# Designing a minibinder against a uracil-DNA glycosylase-like protein

The target is a uracil-DNA glycosylase-like domain-containing protein from Lactobacillaceae.

Target sequence: MRNPKFNSMDSWAIWDIPDTDLTNKTPDERQKLFGDNYQPNHSPSEKLNKDLDAKLKSSKYVIAGMNPGNAASEQPVEPFSNFHGAKKSADYRLAAALYGTEIWGSFMTDVSSTIESKSDKVKITQNDVEKFENHLDELGIPDDVTIIALGTKTFDALNKFAKRDVKKIYHYSRSNGWWKAERVHGQIEDILNK

Starting binder sequence: MTEEEVAEKAMNIILKYARKEAKKLGISEESIEDALDILSGSEEAEKAYDEIEKEVNKDEDSDSNEIIKKLMEDGIVGEVIDNLVKILKERQQ

Predicted starting complex, target first:
């Protein structure tokens, strides 16, 4: 049985790691290796430590998506599977960008529970943001974490309504023309250096 | 062509169109970044990406303008471009 304080949108920024030396790879090369190593339907649960409560309470970052996509309407079967499971969703791009940073392993969830896929139909309201931050509070996540918004729409809503500090990276979807591994590497470096 | 090369060509098609529309509206390059990021992952954007990729893979002499014209006539890419223009106008304000 899943831990009752978590919901179906909750997940973690933890993926399978390529079994190769990444030290001298460019961001593009790392992204390709993470993509090539990607296992459909992998689960963060298998990679998590036993003491999730301590992990949540020591958080420095939380990663926030906008809302579940169409795949979420098919109901995840494994705990923490949101954001994971299909290579076509391109989350390996995010994995490659985060690996080796202190953001890796952070709690990750969506701001809105609305299942909607059309760009002009999704709205993130003040109430959505308040519920999202209340959920973080209930999990024991500190008030001084930095929320990393996945994409501009999520960022705009969180930056306007959230109490916690908010930073943005581009959304990792393969349909996003602005996701380039080197560009996002720069965004992450800026976040880590403030 | 590799999958990555096809994907890059497809994204360059959309970006070229976005820049053309932004220039007509007097909109900065930063606004194009944000608009494409807002559109990303949407149902219409994913469908359009798949259709562009399919057309580029079918045609050895991939002419971006002819691919766009064909896909605009089919309506799938047209929805993406209409929504992109809408987003660009909203951010202009």
């Amino acid at each position: 049985m899943r831990n009752p304080k978590f919901n179906s949108m909750d997940s973690w920024a933890i993926w399978d790691i390529p079994d190769t030396d990444l030290t001298n790879k460019t961001p593009d090369e790392r992204q390709k290796l993470f993509g090539d190593n990607y296992q459909p339907n992998h689960s963060p649960s298998e990679k998590l430590n036993k003491d999730l409560d301590a992990k949540l309470k020591s958080s420095k970052y939380v990663i926030a998506g906008m809302n579940p996509g169409n795949a979420a309407s098919e109901q995840p079967v494994e705990p923490f599977s949101n954001f994971h499971g299909a290579k076509k969703s391109a989350d390996y791009r995010l994995a490659a960008a985060l690996y080796g940073t202190e953001i890796w392993g952070s709690f990750m969830t969506d701001v809105s529970s609305t299942i909607e896929s059309k760009s002009d139909k999704v709205k993130i309201t003040q109430n959505d943001v308040e519920k999202f931050e209340n959920h973080l509070d209930e999990l024991g996540i500190p008030d001084d974490v930095t929320i990393i918004a996945l994409g501009t729409k999520t960022f705009d809503a969180l930056n306007k309504f959230a109490k916690r500090d908010v930073k943005k990276i581009y959304h990792y979807s393969r349909s996003n023309g602005w996701w380039k591994a080197e560009r996002v590497h720069g965004q992450i470096e800026d976040i880590l250096n403030k | 062509m590799t999958e990555e090369e096809v994907a890059e060509k497809a994204m360059n098609i959309i970006l070229k169109y976005a820049r053309k529309e932004a220039k007509k509206l007097g909109i900065s390059e930063e606004s194009i970044e944000d608009a494409l990021d807002i559109l990303s992952g949407s149902e219409e954007a994913e469908k359009a990406y798949d259709e562009i990729e399919k057309e580029v893979n079918k045609d050895e002499d991939s002419d971006s303008n002819e691919i766009i014209k064909k896909l605009m006539e089919d309506g799938i890419v047209g929805e993406v471009i209409d929504n992109l223009v809408k987003i660009l106008k909203e951010r202009q304000q």

All structures and binding effects described here are computed predictions, not laboratory measurements.

## 1. D37I

Our model estimates that the binder mutation D37I diminishes binding relative to the reference, the best design so far, which is initially the starting binder. D37, in helix 2, rests against target G151, T152 and Y170. It hydrogen-bonds to the backbone of T152 and H171 and the side chains of T152 and N176. Isoleucine cannot make these bonds, and the binder docks differently, with I37 against target R174.

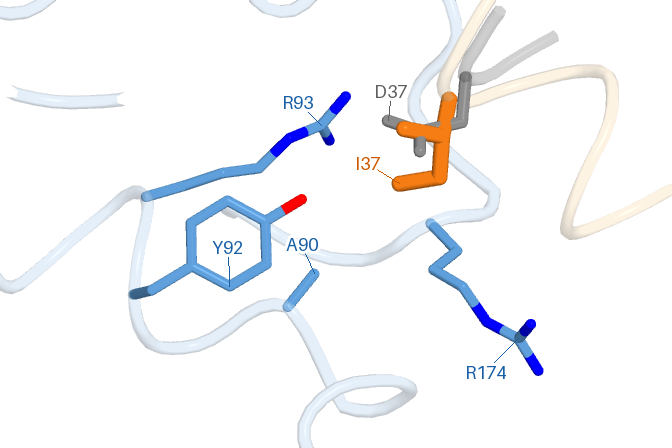
D37I near target R174 and R93, with the old binder overlaid on the new pose (old side chain gray, new orange, target residues blue). Here and below, any dashes link polar atoms that lie close in one sampled model; the text goes by what most predictions agree on, which may be fewer bonds.

## 2. Y49D

Y49D likely makes the binder neither tighter nor looser. In helix 3, tyrosine's contact with target R174 and S175 gives way to a salt bridge with R174. Binder E33 gains a bridge to target R183, while binder E46 loses its hydrogen bonds to target S173 and S175. Gains and losses may roughly cancel, and the reference stays.

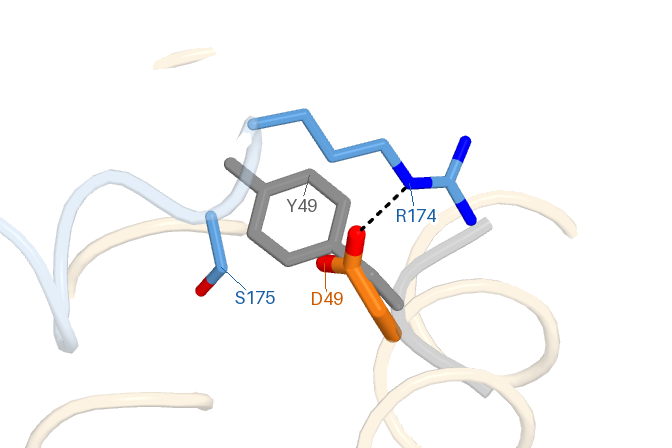
Y49D beside target R174 and S175.

## 3. D34G

D34G leaves the binder's predicted hold on the target looser. D34, in helix 2, lies against target T152 and forms a salt bridge with K168. Glycine loses the bridge and only grazes T152, and its flexibility may also weaken the helix.

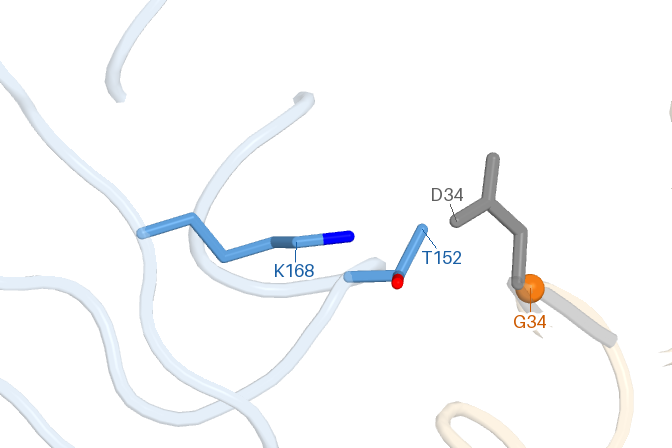
D34G with target T152 and K168.

## 4. D34H

When D34H is modeled, the complex is destabilized. Histidine keeps the contact with target T152 but not the K168 bridge. Elsewhere, binder E33 gains contact with target Y170, and binder E43 loses contact with K118. Both mutations at position 34 remove its negative charge, which suggests that the salt bridge matters.

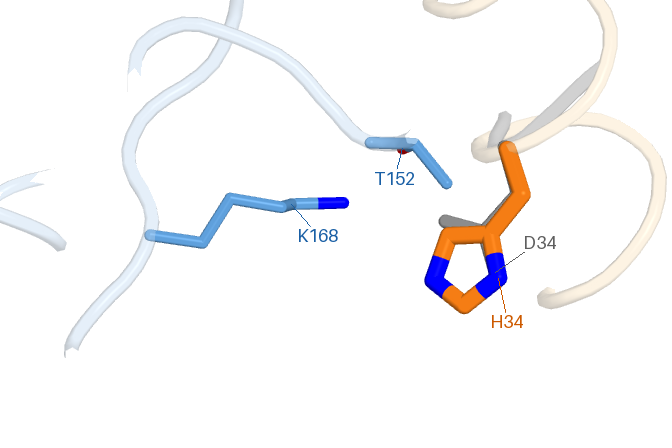
D34H with target T152 and K168.

## 5. D37G

When D37G is applied, binding should weaken sharply. The model finds no reliable placement for this candidate. Glycine has no side chain to take over aspartate's hydrogen bonds with target T152, H171 and N176, which probably anchor helix 2.

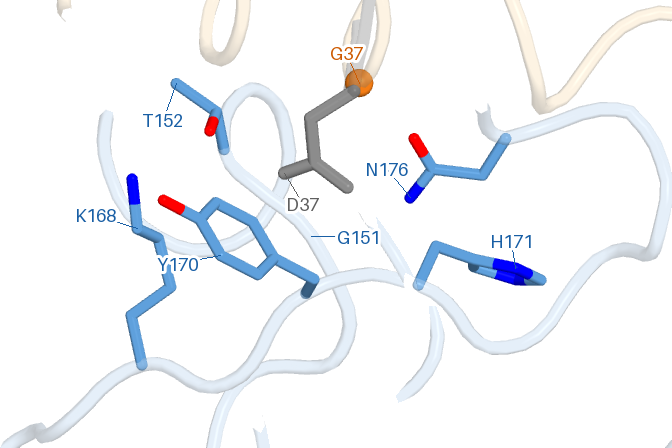
D37G overlaid on the earlier design's pose, near target T152, H171 and N176.

## 6. D37N

Following D37N, the target is predicted to be bound far worse than by the reference, again with no dependable docking. Asparagine is nearly the size of aspartate, but it is neutral and replaces an acceptor oxygen with a donor NH2. The site around target T152 and H171 appears to need the carboxylate itself.

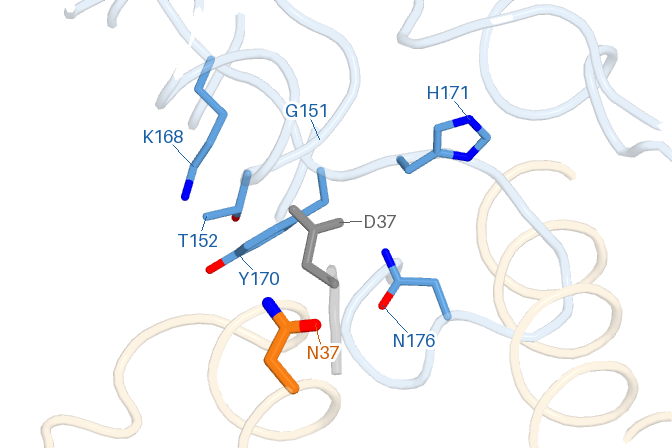
D37N overlaid on the earlier design's pose, near target T152, H171 and N176.

## 7. E43F

Our model estimates that E43F leaves binding essentially unchanged. E43 opens helix 3, touching target S117 and K118 and bonding to S117 backbone to backbone. Phenylalanine still touches K118, and its backbone bonds to target D120 instead. Since both residues hydrogen-bond through the main chain, the side chain may matter little. The mutation is not kept.

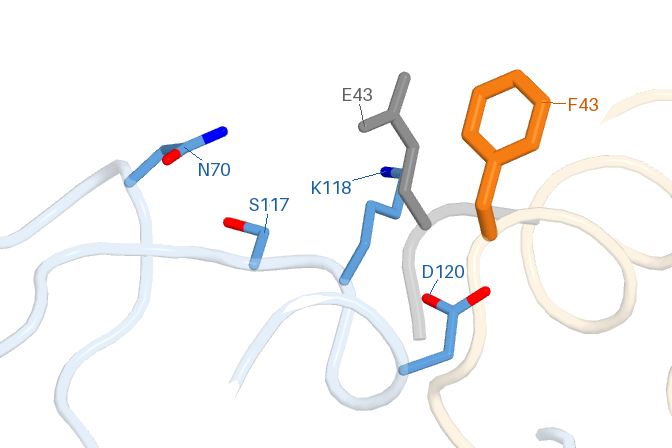
E43F near target S117, K118 and D120.

## 8. E44P

E44P likely makes the binder tighter. Glutamate's hydrogen bonds to target S119 disappear, and proline only brushes target D120. However, the preceding binder loop gains contacts: the backbones of S40 and S42 now bond to S119, and S42 lies against D120.

Proline fits well in the first turn of a helix, as here in helix 3, and its rigidity may steady that loop. Removing a negative charge near D120 could also help. This candidate becomes the reference.

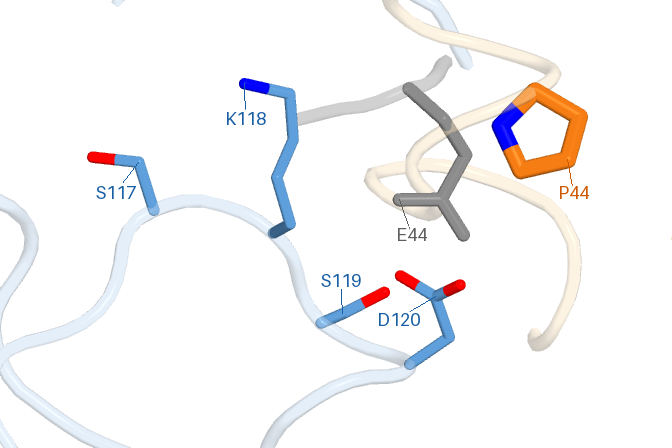
E44P near target S119 and D120.

## 9. S40N

S40N leaves the predicted hold looser than that of the new reference. Like serine, asparagine at this loop position touches target N176 and bonds to S119 through its backbone. Binder D34 even gains a hydrogen bond to target Y170. The contacts do not explain the loss.

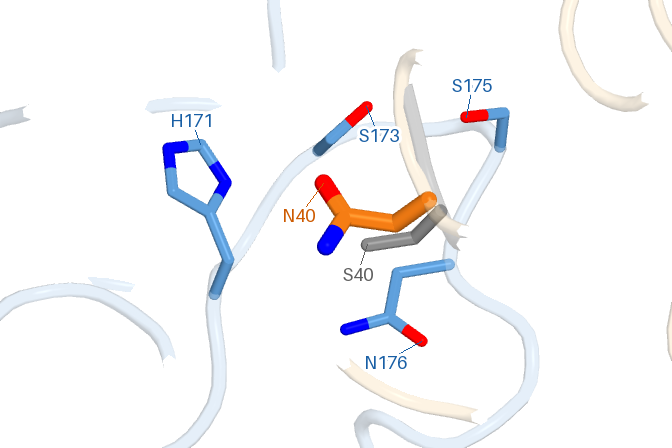
S40N near target S173, S175 and N176.

## 10. E5D

When E5D is modeled, the complex is largely unaffected. E5, in helix 1, has only a glancing contact with target K32, and the shorter aspartate has no lasting contact. Binder E43 newly touches target K121, with no evident benefit. Position 5 seems peripheral, and the reference stays.

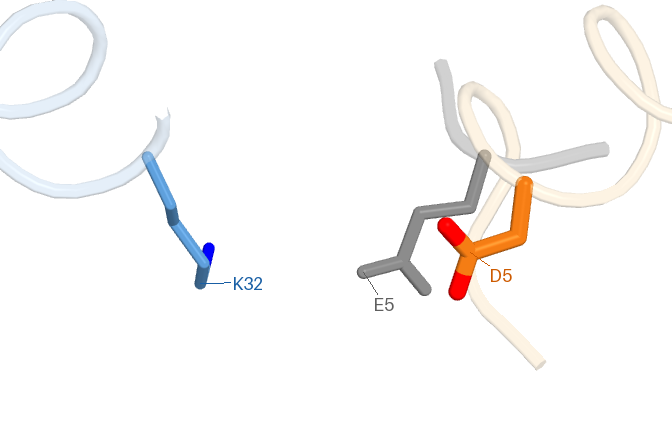
E5D with target K32.

## 11. D37W

When D37W is applied, binding should weaken greatly. No trustworthy arrangement of the complex emerges. Tryptophan lacks the carboxylate that bonds to target T152, H171 and N176, and its ring is probably too bulky for this polar site.

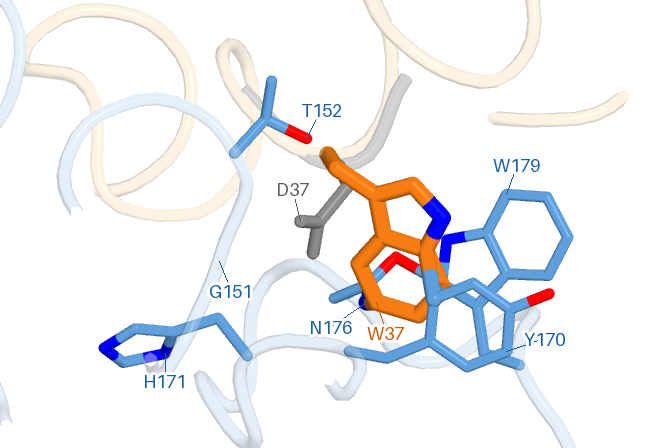
D37W among target T152, Y170, H171 and N176.

## 12. A7F

Following A7F, the target is predicted to be bound better than by the reference. Alanine in helix 1 makes no persistent contact, whereas phenylalanine reaches target S175. Binder E8 gains a salt bridge with target K180, and binder M11 meets G177. Meanwhile, binder L15 and R19 lose their contacts with target G177 and W178, respectively.

The larger side chain seems to draw the early part of helix 1 onto this target loop. This candidate, carrying E44P and A7F, becomes the reference.

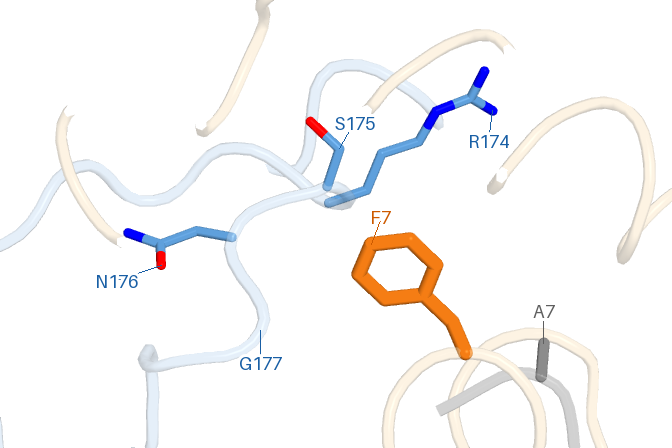
A7F near target S175 and G177, with the old binder overlaid on the new pose.

## 13. D37E

Our model estimates that D37E greatly diminishes binding. Glutamate preserves the charge, the hydrogen bonds to target T152 and H171, and the contacts with G151 and Y170. It loses the bond to N176 and the snug fit against T152. Charge alone is apparently insufficient, as one extra methylene seems to spoil the geometry.

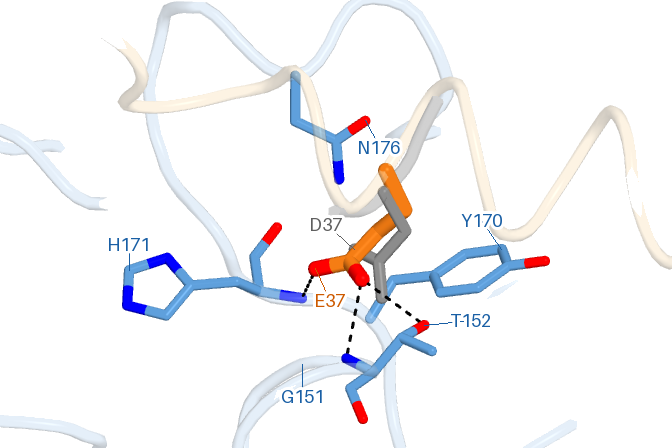
D37E among target T152, H171 and N176.

## 14. E46D

E46D likely makes the binder neither tighter nor looser. In the reference, E46 of helix 3 touches target K118, forms a salt bridge with R174 and hydrogen-bonds to S175. Aspartate keeps the S175 bond and bridges to K118 instead. With a positive partner available to either acid, length seems less critical here. E46 is retained.

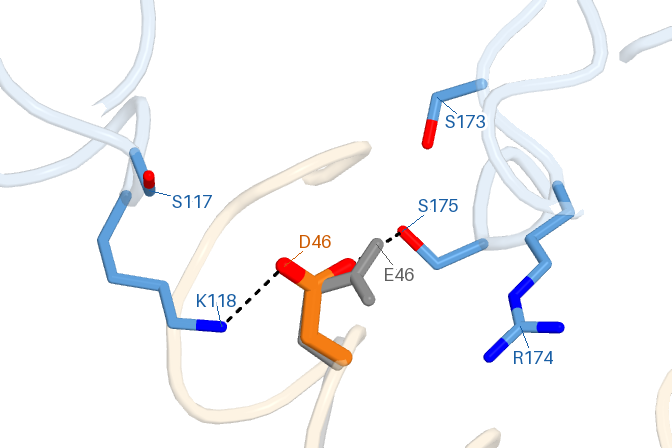
E46D with target K118, R174 and S175.

## 15. K58E

K58E leaves the predicted hold about as it was. Neither residue at this helix 3 position makes sustained contact with the target, which probably explains why reversing the charge matters so little. Binder E46 gains some contact with target S175, but the reference stays.

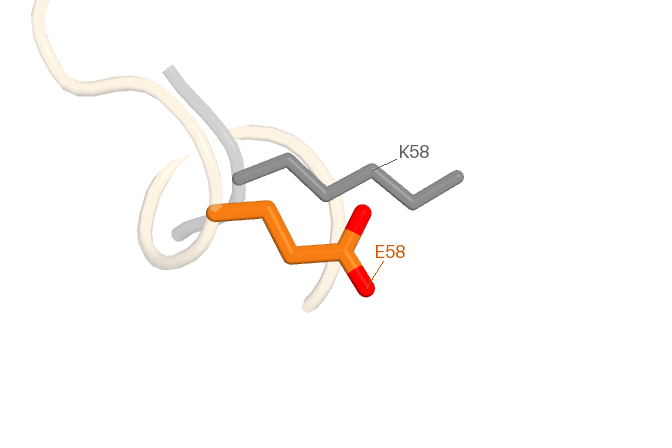
K58E, with no target residue close enough to be drawn.

## 16. F7Y

When F7Y is modeled, the complex is about as stable as before. Tyrosine keeps the ring contact with target S175 and adds a hydrogen bond to its backbone. That bond may only repay the cost of stripping water from the hydroxyl, so the ring appears to be the useful part. F7 is retained.

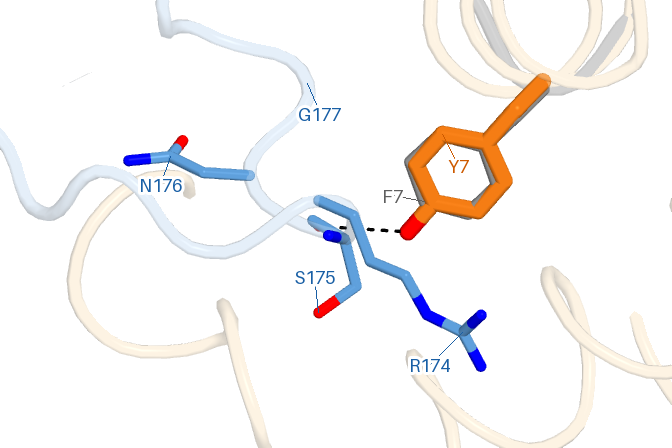
F7Y beside target S175.

## 17. G41E

When G41E is applied, binding should weaken. G41, in the loop between helices 2 and 3, bonds through its backbone to target S119 and S175. Glutamate keeps the S119 bonds and adds one to H171, but loses the S175 bond.

Binder S40 switches its backbone bond from S119 to S175, binder S42 loses its bond to S119, and binder E46 loses its bridge to target R174. Making room for a side chain probably distorts this closely fitted loop, and the mutation is dropped.

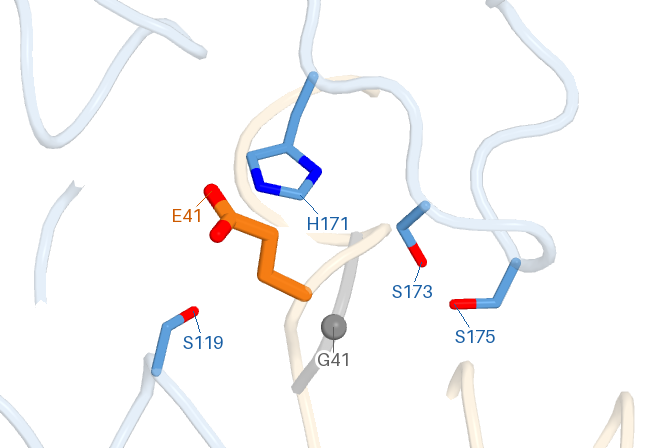
G41E among target S119, H171 and S175.

## 18. D37T

Following D37T, the target is predicted to be bound far worse than by the reference, and the model cannot place the binder convincingly. Threonine is polar, but its short, branched, neutral side chain is unlikely to reproduce aspartate's bonds to target T152, H171 and N176.

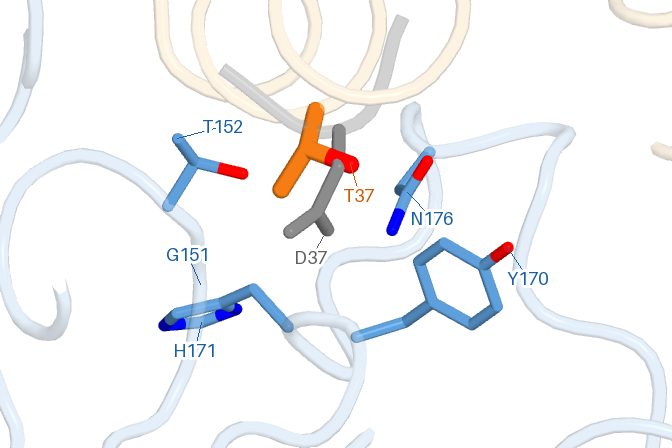
D37T near target T152, H171 and N176.

## The best design

The best design carries E44P and A7F. It is predicted to bind far better than the starting binder, and its interface is modeled with confidence.

Final binder sequence: MTEEEVFEKAMNIILKYARKEAKKLGISEESIEDALDILSGSEPAEKAYDEIEKEVNKDEDSDSNEIIKKLMEDGIVGEVIDNLVKILKERQQ

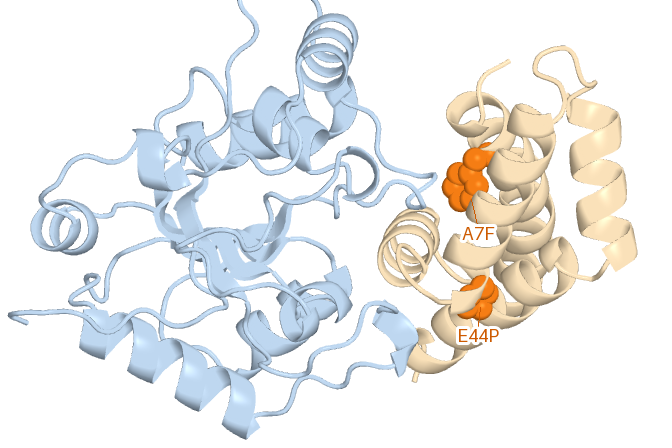
The whole final complex, with the target pale blue, the binder pale orange and the side chains changed by A7F and E44P as orange spheres.

## What this target wants from a binder

Above all, the predictions favor aspartate at binder position 37, bonded to target T152, H171 and N176. Every replacement tried lowers predicted binding, even the closely related asparagine and glutamate. They also favor aspartate at position 34, opposite target K168.

Along target S119, the predictions favor a compact binder loop that bonds through its backbone, with serine at 40, glycine at 41 and proline just beyond at 44. Against target S175, they favor an aromatic ring at position 7, either phenylalanine or tyrosine.

Binder acids meet the surrounding positive charges: E46, D50 and E53 pair with target R174, and E8 with K180. Binder E33 and L36 cover target W178, and R91 pairs with target D156. Of these binder positions only 46 is varied, and it accepts either acid. Positions 5, 43, 49 and 58 also tolerate the mutations tried, without a predicted gain.

The changes to avoid, by these predictions, are replacing D37, removing the charge at 34 and enlarging the loop residues at 40 and 41.